# Mutating a minibinder against a UVR domain-containing protein

The binder covers a mostly helical surface on a UVR domain-containing protein from Araneoidea. Leucine, tyrosine, phenylalanine and methionine side chains offer hydrophobic footholds there, among many acidic residues and a few basic ones.

Target sequence: MFVSLKENMDVTPLKTQRKSLRTSITLSAKVIEEELMKEVPHVDELSILKRQISDKFSRLEKCQRGISNIILKEETDELAYEEDFMKAEIYRDRFSELCAKKKDYL

The starting design is an 84-residue minibinder that meets this surface with three helices.

Starting sequence: SALGRMSPEEFAREMRESYAFRLLESLRERGGEGLTREQAARLRNPFAKYARAMAERSGNPENEEVARELLAEFERKLRELLAR

Predicted structure:
């Protein structure tokens, strides 16, 4: 399929959205980690925080798949794809690790 | 736990949930153009590096073989996309 380079190949709005989601997830993760370090964590607050960060991560996953598909198909710098892929996997691993920590309290 | 050793089943699940593996499956489900060999290598090579690194960090030697099996599966599925 041929698509207009101006309209269908522009990854910038997705990267902007990804940056916002990553920042929000990072802040949410810090709040969760601080709560988990308390002697008596507030379970109700952790439950709310878990739902919120899971929603943000679901939106991040959709965004990341769109970015990865565009980069893969546009024949951009191969190093750029590899770097983007590895960074995205690091964020996914952090989320998986955080979810495992929350299970320890539930 | 995420901090302990990963069982082969946990490891395989995590690898199939990686962005590279999920993009591969999404591409296989869609119609349209397949992948060139260059595009396939671009998808395959980072996954191979990632799977090897994660297997080494998992604390379970069995996961190195699981990673090889997952890469073989990845490559079989990639072949279906070549010259589509």
């Amino acid at each position: 399929m041929f698509v207009s380079l101006k309209e269908n190949m522009d990854v910038t709005p997705l990267k902007t959205q990804r940056k916002s989601l990553r920042t929000s997830i990072t802040l949410s993760a810090k709040v969760i980690e601080e709560e988990l370090m308390k002697e008596v964590p507030h379970v109700d607050e952790l439950s709310i925080l878990k739902r919120q960060i899971s929603d943000k991560f679901s939106r991040l996953e959709k965004c990341q798949r769109g970015i990865s598909n565009i980069i893969l198909k546009e024949e951009t710098d191969e190093l750029a794809y590899e770097e983007d892929f590895m960074k995205a996997e690091i964020y996914r691993d952090r989320f998986s690790e955080l979810c495992a920590k929350k299970k320890d309290y539930l | 736990s995420a901090l302990g050793r990963m069982s082969p089943e946990e490891f395989a699940r995590e690898m199939r949930e990686s962005y590279a593996f999920r993009l591969l499956e999404s591409l296989r489900e869609r119609g349209g153009e397949g992948l060139t060999r260059e595009q396939a290598a671009r998808l395959r090579n980072p996954f191979a590096k990632y799977a090897r690194a994660m297997a080494e960090r998992s604390g379970n030697p069995e996961n190195e073989e699981v990673a090889r099996e997952l890469l073989a599966e990845f490559e079989r599925k990639l072949r279906e996309l070549l010259a589509r």

All structures and binding effects here are computed, not measured, and may be mistaken. Each mutant is made from the best design so far and compared with it.

## 1. L23H/E38R

L23H/E38R is predicted to be advantageous and is kept. On binder helix 2, Leu23 touches only target Ser68, whereas His23 also reaches Arg65 and Leu72 and hydrogen-bonds to Asn69. On helix 3, Arg38 replaces an unengaged glutamate and forms salt bridges with target Glu75 and Glu78. The polar ring, the complementary charge or both could be responsible.

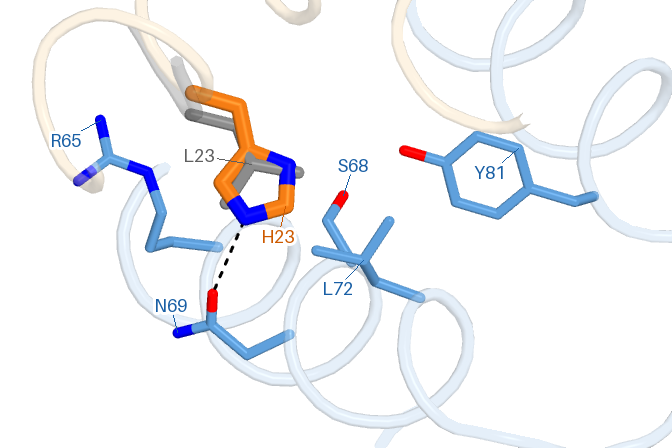
L23H, with the old side chain gray, the new one orange, and target Arg65, Ser68, Asn69, Leu72 and Tyr81 blue. Throughout, dashed lines are the polar contacts of just the one model drawn; some don't hold up in repeat predictions, and the text doesn't count them.

## 2. E14R/A53L

E14R/A53L also comes out as advantageous in the prediction, and both mutations carry forward. On binder helix 1, Glu14 sits near the like charge of target Asp93, while Arg14 forms salt bridges with Asp93 and Glu97. Leu53 gives helix 3 a hydrophobic contact with target Ile90. Relieving the repulsion plausibly helps, though neither change is tested alone.

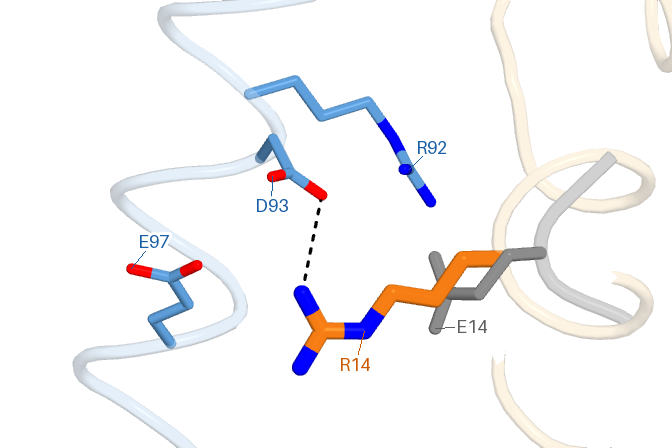
E14R beside target Arg92, Asp93 and Glu97.

## 3. N45A/K49R

N45A/K49R is predicted to be tolerated, with no clear change, and is not kept. On binder helix 3, position 45 only grazes target Glu82 either way. Arg49 rests on target Glu82 and Met86 as the lysine does, and adds salt bridges to Glu82 and Glu83. Extra charge pairs evidently need not bring a gain.

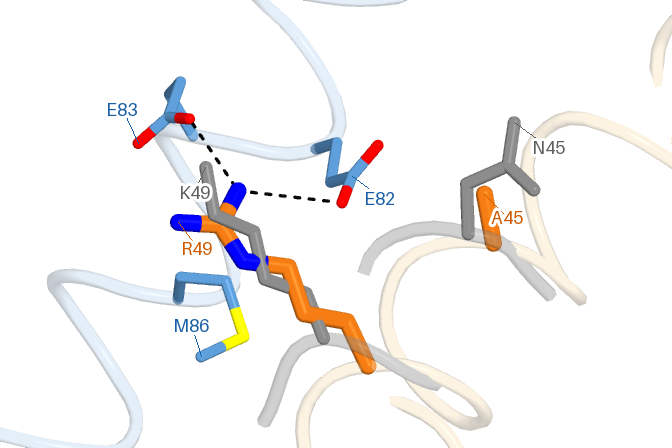
N45A/K49R near target Glu82, Glu83 and Met86.

## 4. Y19N/R38H

The prediction for Y19N/R38H is that it is tolerated, leaving the best design so far unchanged. On binder helix 2, Tyr19 lies across target Glu61, Gln64, Ala88, Glu89 and Arg92. Asn19 gives up that packing but hydrogen-bonds to the Ala88 backbone, which may compensate. His38 loses the arginine's contact with target Glu75.

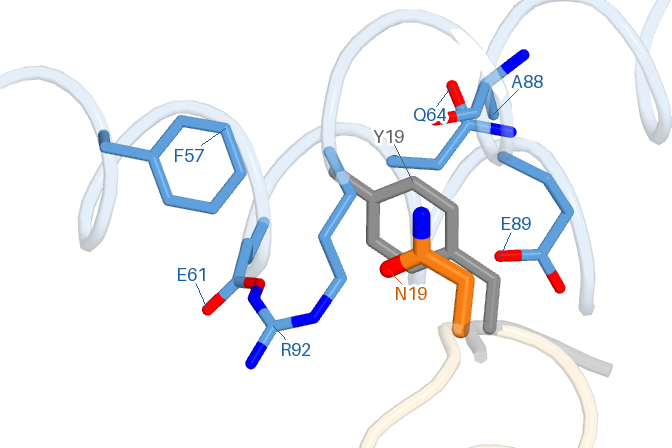
Y19N among target Glu61, Gln64, Ala88, Glu89 and Arg92.

## 5. H23A

H23A is predicted to be damaging and is dropped. Binder His23 nestles against target Ser68 and Leu72 and hydrogen-bonds to Asn69, while alanine makes no lasting contact. This single mutation isolates the histidine's contribution, which probably comes from its reach and its polar ring.

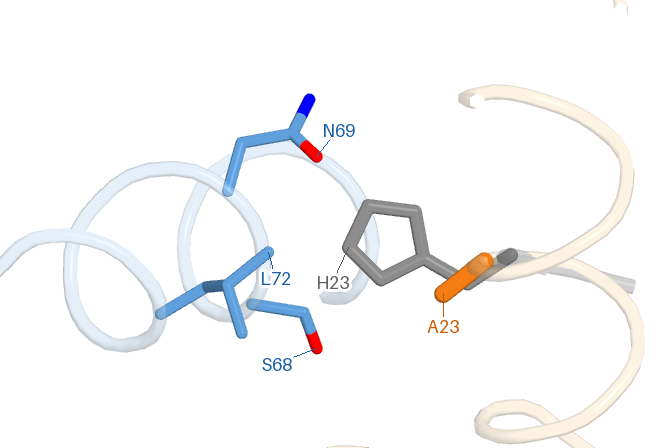
H23A facing target Ser68, Asn69 and Leu72.

## 6. Y19M

Predicted to be damaging, Y19M is also discarded. Binder Met19 covers much the same patch as tyrosine but lacks its hydrogen bond to target Glu61. Since asparagine is tolerated in mutant 4, a side chain that hydrogen-bonds may matter more here than bulk.

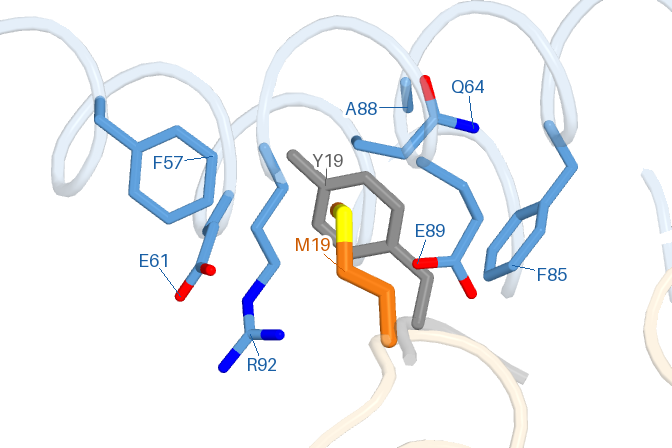
Y19M with target Glu61, Gln64, Phe85, Ala88, Glu89 and Arg92.

## 7. S26Q/P46A

S26Q/P46A is predicted to be advantageous and becomes the best design so far. On binder helix 2, Gln26 reaches target Arg65, where serine has no stable partner. On helix 3, Ala46 keeps proline's contact with target Phe85 and adds Tyr81, which binder His23 now hydrogen-bonds to as well. Removing proline may also steady the helix, but the two mutations' effects cannot be separated.

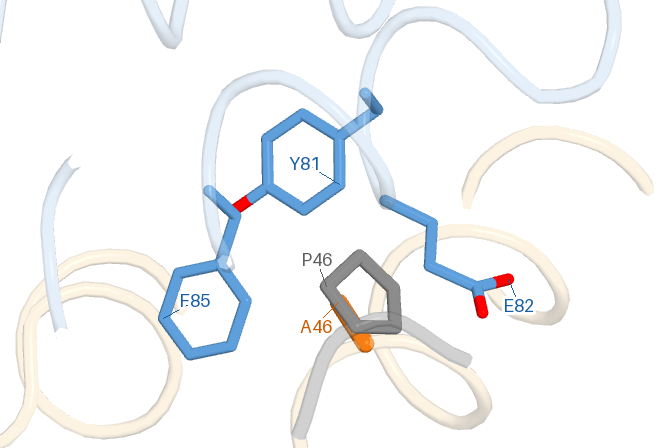
P46A against target Tyr81, Glu82 and Phe85.

## 8. S1K/R42Y

S1K/R42Y is predicted to be severely damaging and is rejected. Binder position 1, in a loop, engages nothing on the target before or after. On helix 3, Arg42 hydrogen-bonds to the backbone of target Leu72 and Glu74 and pairs with Glu78. Tyr42 trades these for broad packing and a bond to the Glu75 backbone. Binder Arg38 and Lys49 lose their salt bridges too, so poorer charge pairing is a likely cause.

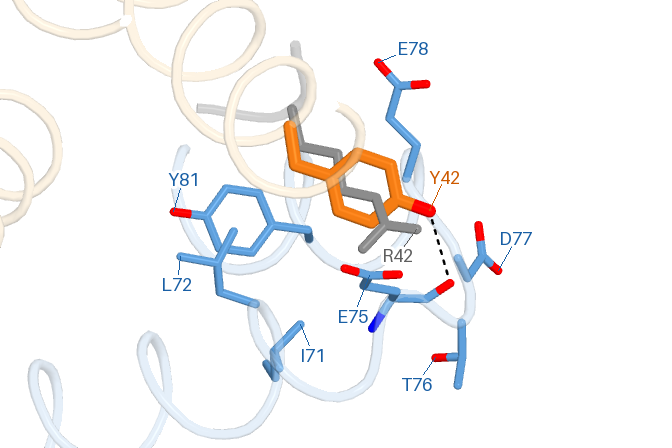
R42Y beside target Leu72, Glu75, Asp77, Glu78 and Tyr81.

## 9. S1R/H23S

For S1R/H23S the predicted effect is damaging, and neither mutation stays. Binder position 1 remains unengaged. Ser23 loses the histidine's contacts with target Ser68, Asn69, Leu72 and Tyr81. Although serine is polar, it seems, like alanine, too short for this site.

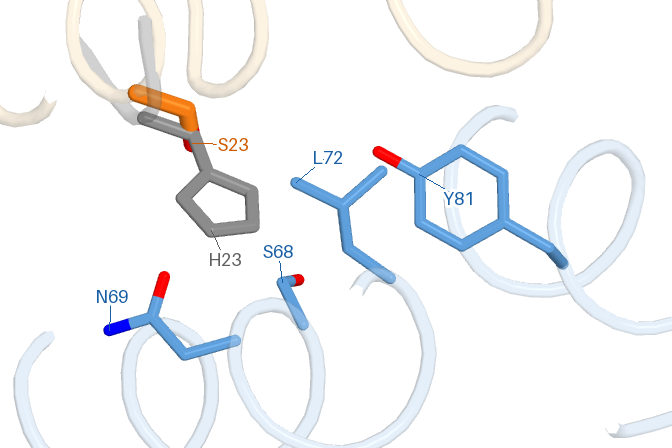
H23S opposite target Ser68, Asn69, Leu72 and Tyr81.

## 10. R42Y/L53I

R42Y/L53I is predicted to be damaging and is set aside. Leucine and isoleucine at binder position 53 both merely brush target Met86. Tyr42 again forfeits the arginine's backbone bonds and its salt bridge to target Glu78. Two setbacks with different partner mutations point toward R42Y, without isolating it.

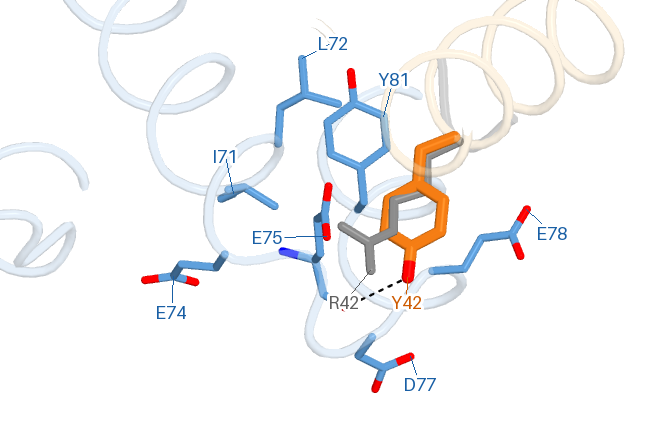
R42Y with target Leu72, Glu74, Glu75, Glu78 and Tyr81.

## 11. H23S/K49G

H23S/K49G, predicted to be highly damaging, is not adopted. Binder Ser23 again sheds the histidine's contacts, while Gly49 loses the salt bridge to target Glu82 and most of the contact with Met86. The drop exceeds that of mutant 9, suggesting that Lys49 contributes or that glycine loosens helix 3.

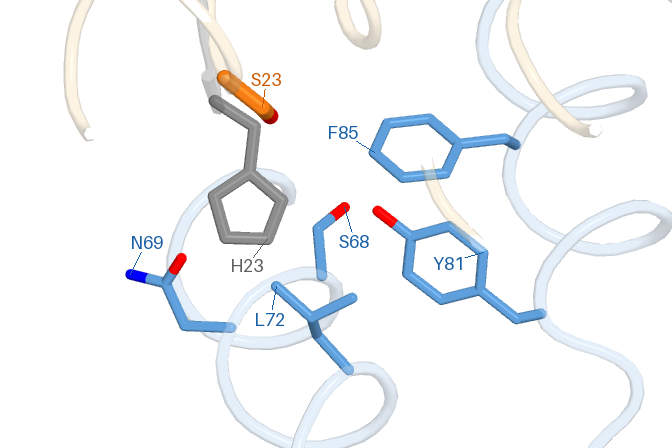
H23S near target Ser68, Asn69, Leu72, Tyr81 and Phe85.

## 12. A20L

A20L is predicted to be damaging, so alanine stays. On binder helix 2, Ala20 sits against target Phe85. Leucine also reaches target Tyr81, but binder Ala46 loses Phe85 and binder Lys49 loses target Met86. The larger side chain may crowd a snug spot.

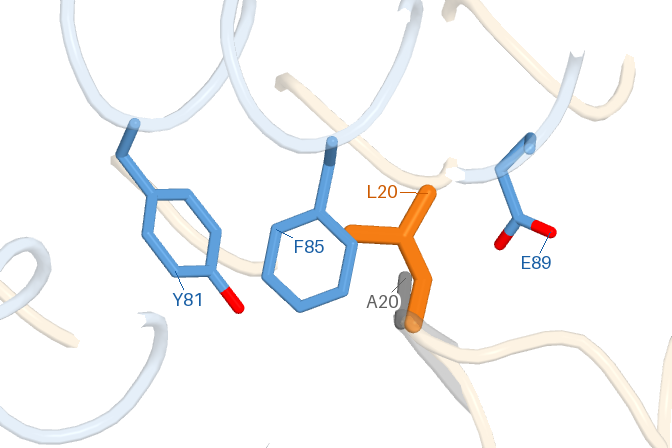
A20L beside target Tyr81, Phe85 and Glu89.

## 13. L35Y/R38G

The predicted effect of L35Y/R38G is severely damaging, and it is discarded. Beforehand, binder Leu35, in a loop, skims target Leu72, and binder Arg38 pairs with target Glu78. The mutant cannot be placed reliably on the target, so its contacts are unknown. Lost charge, a helical glycine or a bulkier loop could each play a part.

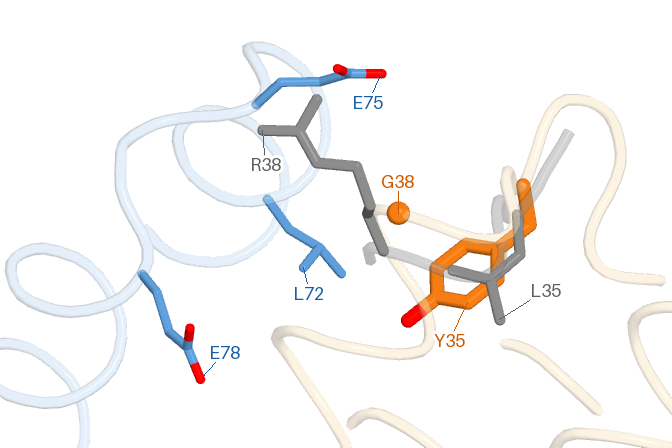
L35Y/R38G with target Leu72, Glu75 and Glu78.

## 14. L43W

L43W is predicted to be advantageous and carries forward. On binder helix 3, Leu43 leans on target Tyr81, whereas Trp43 makes only glancing contact with Leu72, Tyr81 and Phe85. Elsewhere, binder Arg14, Arg22 and His23 gain packing against target Ser96, Glu61 and Arg65, respectively, while binder Tyr19 and His23 lose other contacts. These shifts do not clearly explain the gain.

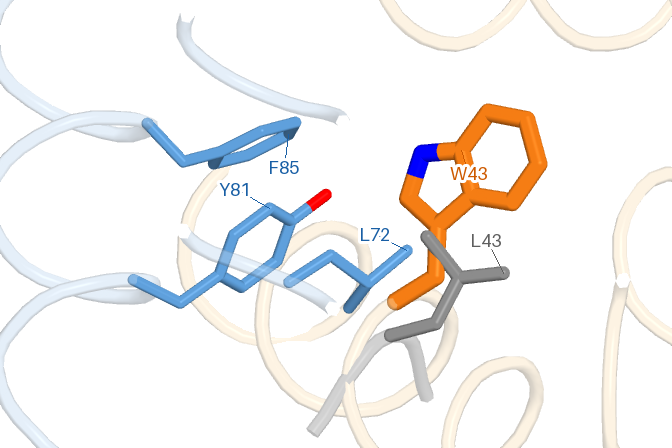
L43W near target Leu72, Tyr81 and Phe85.

## 15. A20G/Y50K

A20G/Y50K is predicted to be highly damaging and is dropped. Binder Ala20 and, on helix 3, Tyr50 both press on target Phe85, and neither replacement does. Lys50 also swaps a hydrogen bond to target Arg92 for salt bridges with Glu89 and Asp93, while binder Arg14 loses its own bridge to Asp93. The new charge pairs apparently cannot make up for uncovering Phe85.

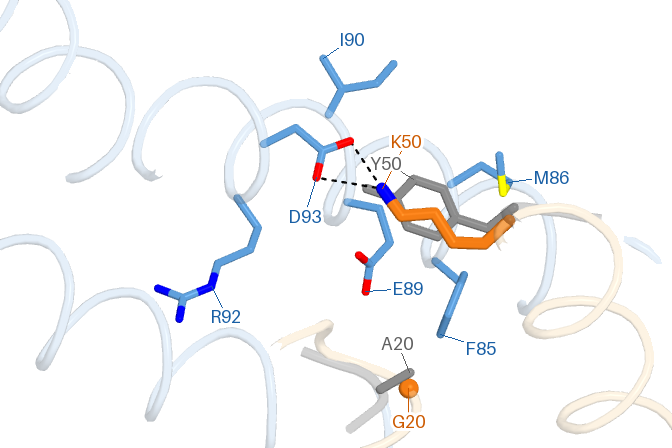
A20G/Y50K with target Phe85, Met86, Glu89, Arg92 and Asp93.

## 16. F47Y/M54F

F47Y/M54F is likewise predicted to be severely damaging and is not kept. On binder helix 3, Phe47 touches target Phe85 and Met54 touches target Asp93. No trustworthy arrangement of the mutant complex emerges, so blaming the added hydroxyl or the rigid new ring would be a guess.

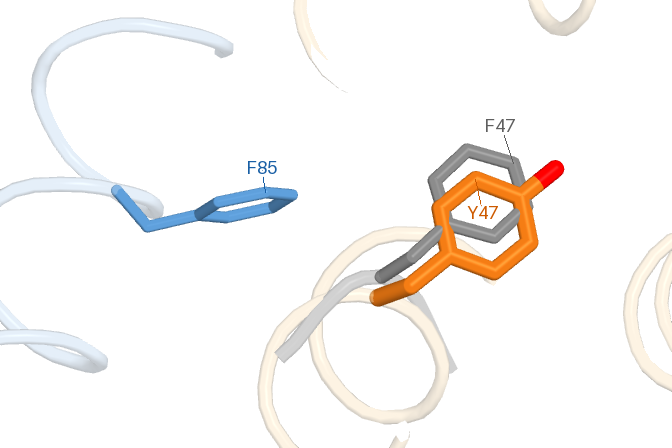
F47Y next to target Phe85.

## What this target wants from a binder

The best design overall is mutant 14, which carries E14R/L23H/S26Q/E38R/L43W/P46A/A53L. It is predicted to be far better than the start, and its interface is modelled with confidence.

Final sequence: SALGRMSPEEFARRMRESYAFRHLEQLRERGGEGLTRRQAARWRNAFAKYARLMAERSGNPENEEVARELLAEFERKLRELLAR

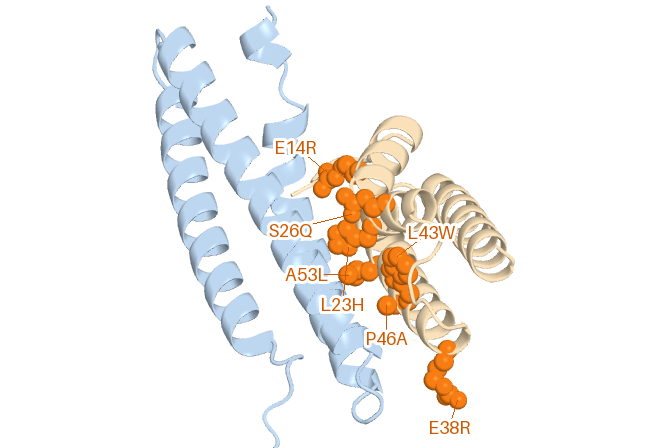
The final complex, with the target pale blue, the binder pale orange and side chains that differ from the start as orange spheres.

The predictions favor close hydrophobic packing around target Phe85, with small alanines at binder positions 20 and 46 and aromatic rings at Phe47 and Tyr50. Tryptophan is preferred to leucine at 43, and binder Leu53 extends the packing to target Met86 and Ile90.

On binder helix 2, they favor hydrogen-bonding side chains: tyrosine or perhaps asparagine at 19, histidine at 23 and glutamine at 26. The target's acidic patches appear to suit positive partners, with binder Arg14 facing target Asp93, Lys49 facing Glu82, and Arg38 and Arg42 near Glu78. Arg42 also grips the target's backbone.

The changes to avoid are short side chains at binder position 23, methionine at 19, leucine at 20 and probably tyrosine at 42, along with the pairs A20G/Y50K and F47Y/M54F. Every mutant that puts glycine into a helix is predicted to fare far worse, although each also carries a second mutation.